# Fitting a nanobody to an archaeal N-acetyltransferase

The site on this archaeal N-acetyltransferase posed a mixed chemical problem. Its strands and loops offered greasy side chains and exposed backbone, while the neighbouring helices added polar and charged groups. A binder had to cover the hydrophobic surface without stranding polar atoms away from both water and hydrogen-bond partners.

Target sequence: MNLNWVIGLAPKDLDPLWSQAVIDLFMTETKEKYLTSTLRSLPVEPWAANLFLVDGTGPENLQGLMWTSKLSPEIIRVVAFVIRSELQGNGWGSQCWGHFVTAAKQSGFSMVQLEVRSENTRAIEFYKRRGLEVITQIKGYYKSGLGLMMRGPI

Starting nanobody: EVQLVESGGGVVQPGGSLRLSCAASGSISDNYAMAWYRQAPGKQRELVALITSGLRAFSADSVKGRFTISRVNAKDTVYLQMNSLRPEDTALYYCYMYQIRGDTSEHYWGQGTLVTVSS

Structure prediction before any mutation:
Amino acid sequence: MNLNWVIGLAPKDLDPLWSQAVIDLFMTETKEKYLTSTLRSLPVEPWAANLFLVDGTGPENLQGLMWTSKLSPEIIRVVAFVIRSELQGNGWGSQCWGHFVTAAKQSGFSMVQLEVRSENTRAIEFYKRRGLEVITQIKGYYKSGLGLMMRGPI
Amino acid sequence: EVQLVESGGGVVQPGGSLRLSCAASGSISDNYAMAWYRQAPGKQRELVALITSGLRAFSADSVKGRFTISRVNAKDTVYLQMNSLRPEDTALYYCYMYQIRGDTSEHYWGQGTLVTVSS
């Protein structure tokens, strides 16, 4: 296994094979079904911290990704942050976060924001350790009913 | 380590063109992005254009259709072709590079090259 975080593609730049790989990753890990058109319309622009976790060079080797978007001049939003479950707990998320924070700071952002399901205690703990706090609850955002909006400095 | 050297700035009339270049040298990974940022007096530094090692290019809305970033595959040099220049394009233009090596990321800035658009 030769896993690396690489600078990946924005949704609108995916070819059909990469689109399918991302759709499959989201279905497997988050149960979110995407059509290709819906995926390509996500509000993620090309930039240096669109990050893909890959084992090799082709889309069949996609193991995780992070996509972000500008929420305001100072706040960047994590749109998607997915790593295959069998790879979690091995530091890949922490490594991605480090790359992302460095790039975001260089681009002038000072805060990060995201949404997470209230029952996803592992993700909530991960974000709390990185300085994010729950700032509000979001009813109806997820099928489970309760989402959390988290924000913190970077 | 990577060093970035910009060139091609100068004074030009509105409607004119300039081509900026940024040569990267040193320990360059296969996993990078290069970009042009600009900063006008009293303004925050803003992204102008970006290209990845996978040859995907992006231009900011303010320069879309007028500025094009490109790269020569055999060289670690990026170009910014600037057409239909306007006085509001006057700024110090910086080359920027972001690269990933294993579990680390590296960021580099050039010294900047001045572009002045005035009649």

All structures and binding changes here were predicted by computer, not observed. Residues are numbered sequentially along each chain, not by an antibody scheme.

At the start, the nanobody's first binding loop, CDR1, lay against target residues W5 to I7. CDR2 met the target's L9, D13, P46 and W47, and CDR3 covered its I7, A48 and the helix from Q95 to Q106. Each mutant carried one swap and was compared with the parent, the best design up to that point.

## 1. Y98D

Judged against the parent, the CDR3 mutant Y98D had a looser predicted hold. The tyrosine had nestled among the target's I7, A48 and A103 and hydrogen-bonded to the backbone of H99. With aspartate, the binder could not be placed reliably. A short, charged side chain probably could neither fill that greasy space nor reach the backbone, and Y98 stayed.

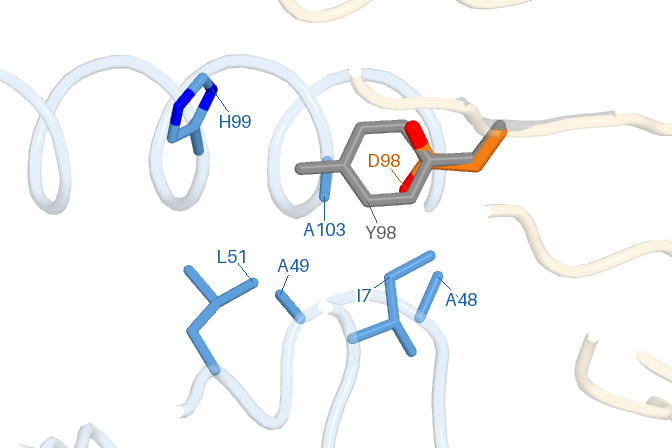
Y98D laid onto the parent's pose near target I7, A48, H99 and A103, with the old side chain gray, the new one orange and target residues blue. Here and below, any dashes link polar atoms that lie close in one sampled model; the discussion ignores those that don't recur across predictions.

## 2. S105H

S105H, also in CDR3, was predicted to make a poorer binder. The serine had only grazed the target's H99 and T102, and the mutant had no dependable pose. A histidine ring may have been too bulky so close to the helix. The swap was dropped.

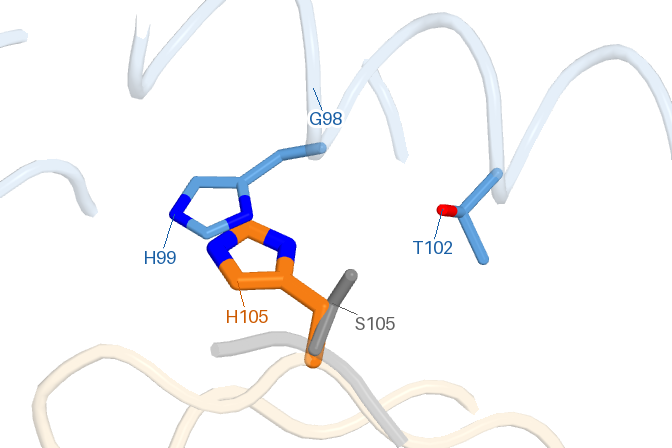
S105H beside target G98, H99 and T102.

## 3. N31Y

With N31Y in CDR1, computed binding strength shrank. The asparagine had rested on the target's V6 and hydrogen-bonded to the backbone of W5 and I7, a job that suits a small amide. The mutant's placement was uncertain, but tyrosine probably could not reproduce that geometry. The parent kept N31.

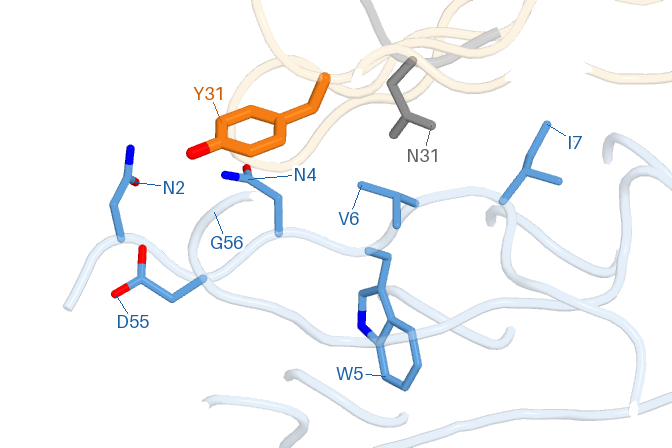
N31Y with nearby target residues, including W5, V6 and I7.

## 4. G102T

The CDR3 swap G102T came out as unfavorable for predicted binding and was discarded. The glycine had made only glancing contact with the target's Q95 and H99, and no trustworthy pose emerged for threonine. Those contacts explained little, though the loop may have needed glycine's unusual backbone freedom.

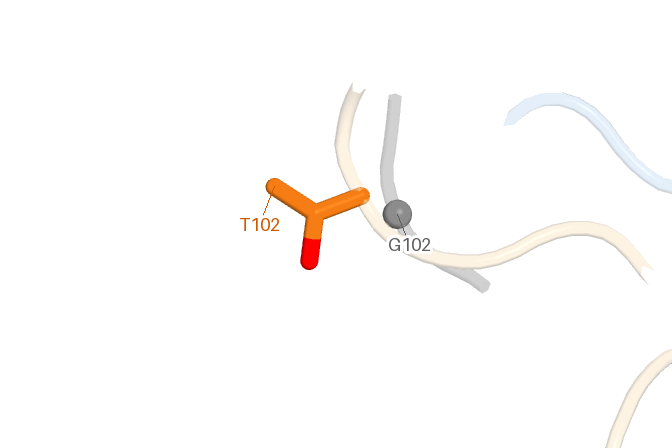
G102T, with no target residue close enough to be drawn.

## 5. R56Y

The CDR2 mutant R56Y had a firmer modelled grip than its parent. Arginine had leaned on the target's L9 and hydrogen-bonded to the backbone of D13, whereas tyrosine kept only the L9 contact. Elsewhere, the binder's H107 gained a hydrogen bond to target Q106 and lost touch with A103.

An aromatic ring may have been a better partner for leucine than a flexible, charged chain was. R56Y was carried forward in the new parent.

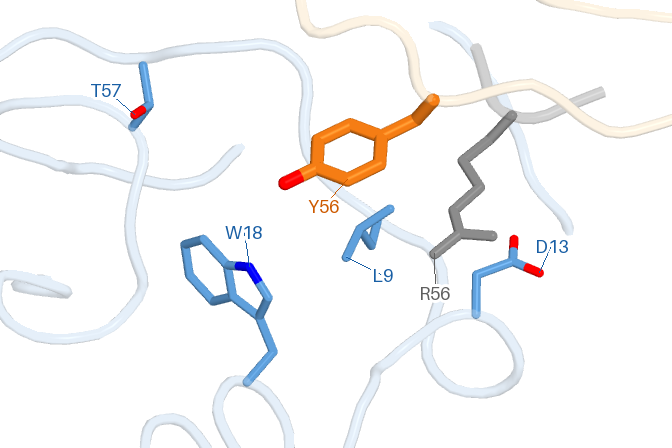
R56Y among target L9, D13, W18 and T57.

## 6. Y98R

Back in CDR3, Y98R was expected to bind less well than the parent. Tyrosine's contacts with target I7, A48, H99 and A103 vanished as the nanobody took a different pose. There, arginine formed a salt bridge with the target's E32, lay against Y141 and Y142, and hydrogen-bonded to the Y141 backbone, but also sat near the like charge of target R117.

Both charges had now fared poorly, suggesting that the original pocket preferred a neutral aromatic. Y98 was retained.

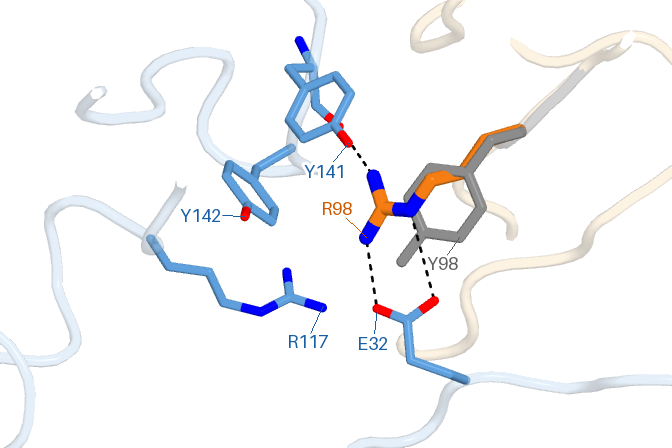
Y98R near target E32, R117, Y141 and Y142, with the old binder laid onto the new pose.

## 7. D103S

With D103S in CDR3, predicted binding persisted at about the same strength. Serine touched the target's Q95 just as aspartate had, so that contact apparently needed no charge. A close approach between the like charges of binder K64 and target K12 disappeared without clear benefit. The parent stayed as it was.

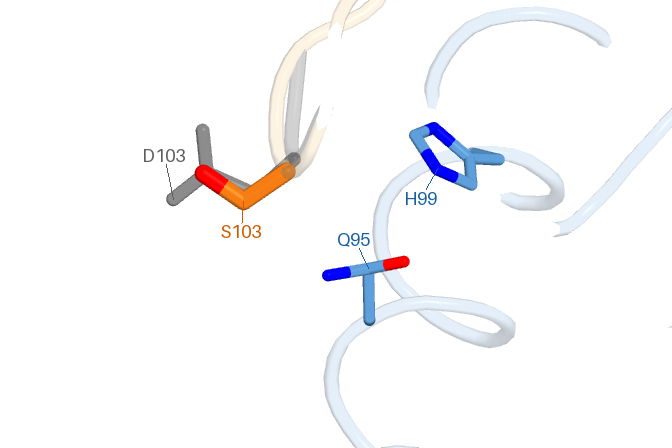
D103S next to target Q95 and H99.

## 8. I100H

The prediction for I100H, in CDR3, was strongly unfavorable. Isoleucine had pressed against the target's H99, and the histidine mutant found no convincing pose. Trading a branched hydrocarbon for a flat, polar ring plausibly spoiled a close fit. The swap was rejected.

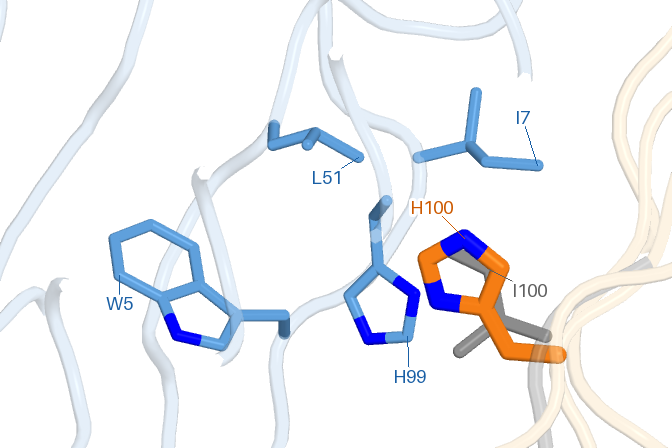
I100H laid onto the parent's pose, with target W5, I7, L51 and H99.

## 9. Y32P

Compared with the parent, the CDR1 mutant Y32P had a far looser computed hold and was set aside. Tyrosine had merely brushed the target's I7, yet with proline the complex could not be modelled with confidence. So faint a contact hardly explained the loss. Proline restricts the backbone and lacks an amide hydrogen, so it may have distorted the loop beside the binder's N31.

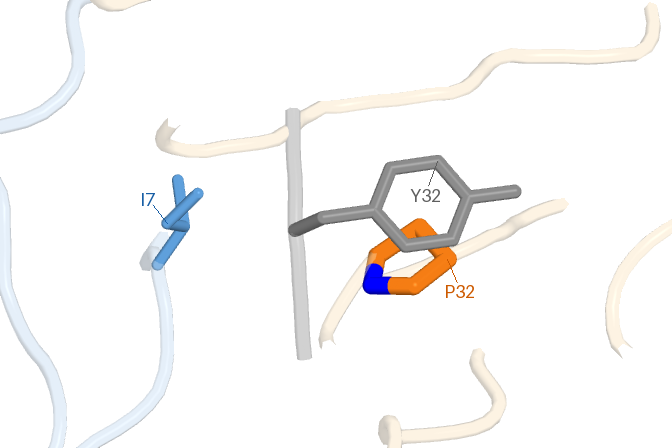
Y32P near target I7.

## 10. I100V

I100V was predicted to leave a much poorer binder. This CDR3 swap trimmed just one carbon from the side chain that had sat against target H99, and no reliable pose remained. Since valine is also branched and hydrophobic, greasiness alone seemed insufficient. Together with I100H, this pointed to a need for isoleucine's particular reach and shape, and I100 stayed.

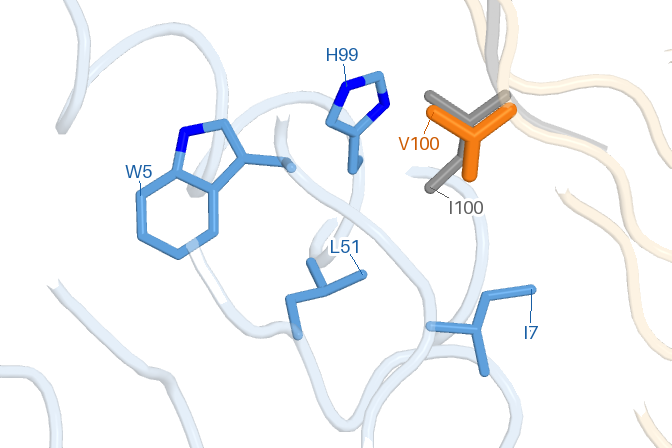
I100V with target W5, I7, L51 and H99.

## 11. Y32E

With Y32E in CDR1, modelled binding strength grew. Glutamate, like tyrosine, scarcely reached the target's I7, and the only new contact was elsewhere, between binder F58 and target E45.

The local contacts did not account for the gain. Unlike proline, glutamate may simply have preserved the loop's backbone while sitting comfortably in water. Y32E joined R56Y in the parent.

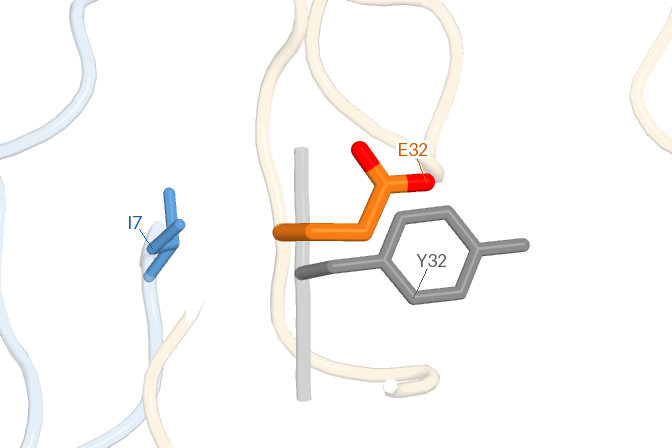
Y32E near target I7.

## 12. H107A

The prediction for H107A, in CDR3, was strongly favorable. In this parent, histidine had rested only against the target's Q106, and alanine kept that contact. Elsewhere, binder A33 regained its starting contact with target I7, binder Q44 met target P73, and binder D61 formed a salt bridge with target K12. In exchange, the binder lost N31's hydrogen bond to the target's I7 backbone, F58's contact with E45 and S105's with T102.

Such scattered changes suggested that removing the ring let the whole nanobody settle differently. H107A became part of the parent.

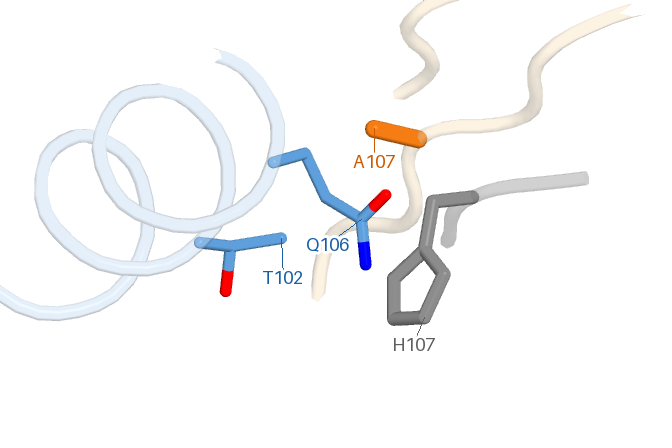
H107A beside target T102 and Q106.

## 13. S105A

The CDR3 mutant S105A was predicted to hold the target more loosely than the parent did. By now, serine both touched and hydrogen-bonded to target H99. Alanine lay against H99 and T102 but could not make that bond, and the backbone hydrogen bond linking binder G102 to H99 also went.

The added packing apparently did not repay the lost polar contacts. With histidine also disfavored earlier, the position seemed to suit a small hydroxyl side chain, and S105 was kept.

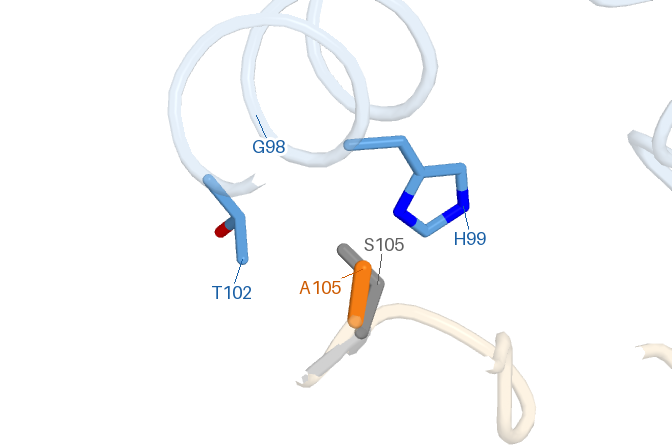
S105A beside target G98, H99 and T102.

## 14. N31W

N31W, in CDR1, was predicted to give a far weaker binder and was discarded. Asparagine had still been touching target V6 and hydrogen-bonding to the W5 backbone, while tryptophan left the pose unresolved. As with tyrosine, a large ring was probably a poor substitute for a compact amide against this strand.

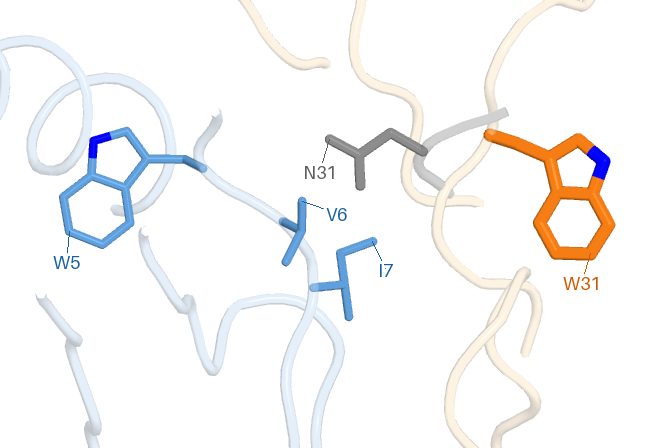
N31W laid onto the parent's pose, along target W5, V6 and I7.

## 15. D103S

When the CDR3 swap D103S was made on the current parent, computed binding strength held roughly steady. Either side chain sat against target Q95, and no other contact changed. The charge thus looked dispensable in both backgrounds, but with nothing gained, D103 remained.

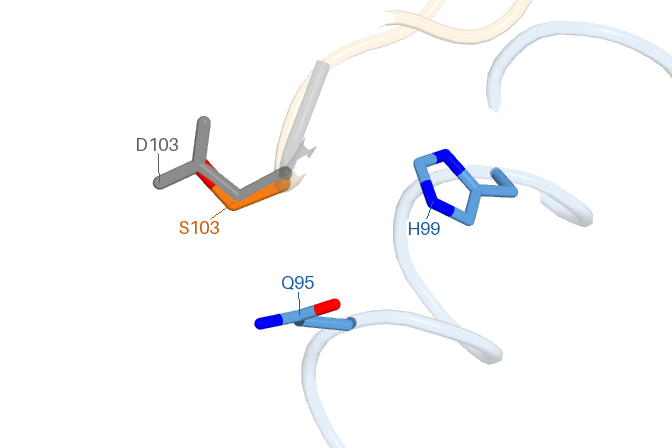
D103S with target Q95 and H99.

## 16. E106S

E106S, in CDR3, had no appreciable effect on predicted binding. Glutamate and serine both only skimmed the target's T102, so there was probably little interaction to lose. The swap was not carried forward.

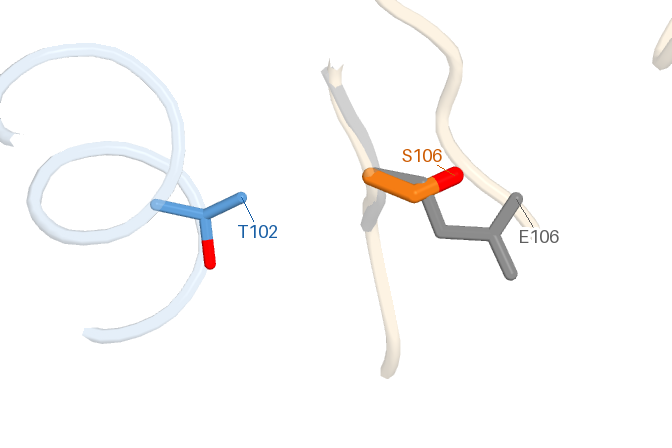
E106S near target T102.

## 17. A33L

The modelled grip of the CDR1 mutant A33L was neither clearly firmer nor looser than the parent's. Leucine kept alanine's contact with target I7, and binder N31 recovered its hydrogen bond to the I7 backbone. Meanwhile, binder L50 traded the target's W47 and A48 for P46, and the salt bridge from binder D61 to target K12 broke. Gains and losses may have cancelled, and A33 stayed.

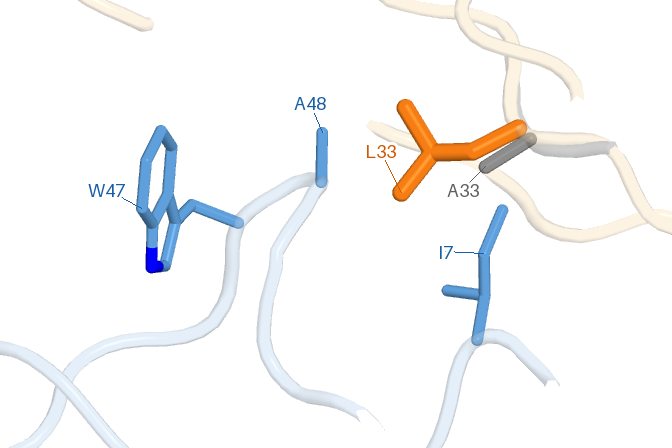
A33L among target I7, W47 and A48.

## 18. F58K

F58K, in CDR2, was predicted to leave binding essentially unchanged. Phenylalanine had lain against the target's P46. Lysine preserved that contact and also reached target D13, forming a salt bridge. Surface charge pairs often earn little because both partners must shed water, which may have been the case here. The parent kept F58.

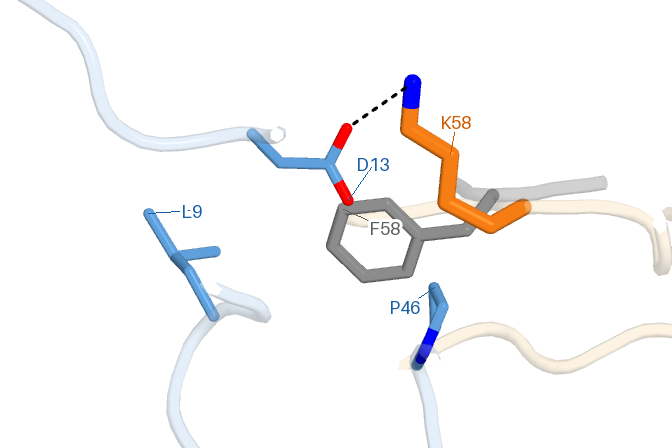
F58K with target L9, D13 and P46.

## The resulting design

The best design was Y32E+R56Y+H107A. It was predicted to bind far better than the starting nanobody, and its interface was modelled with confidence.

Final sequence: EVQLVESGGGVVQPGGSLRLSCAASGSISDNEAMAWYRQAPGKQRELVALITSGLYAFSADSVKGRFTISRVNAKDTVYLQMNSLRPEDTALYYCYMYQIRGDTSEAYWGQGTLVTVSS

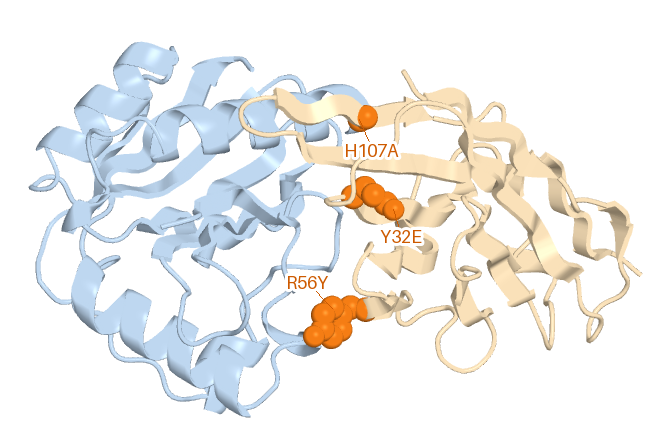
The whole final complex, with the target pale blue, the binder pale orange and the side chains changed by Y32E+R56Y+H107A as orange spheres.

## What this target wants

The predictions favored a closely fitted hydrophobic core with small hydrogen-bonding groups around it. Binder Y98 supplied a ring for the target's I7, A48 and A103 and a hydrogen bond to the H99 backbone. Against target H99, the preferred residues were isoleucine at binder position 100, glycine at 102 and serine at 105. A compact amide at binder position 31 suited the target's strand at W5.

The predicted gains came from tyrosine at binder position 56 against target L9, glutamate at 32 for reasons that stayed unclear, and above all a small alanine at 107 beside target Q106. Binder positions 33, 58, 103 and 106 tolerated the swaps tried, and even an added salt bridge brought no clear advantage.

On the binder, the predictions argued against charge at 98, large rings at 31, proline at 32, threonine at 102, and either histidine or alanine at 105. They also favored leaving I100 alone, since even the loss of one carbon there carried a large computed cost.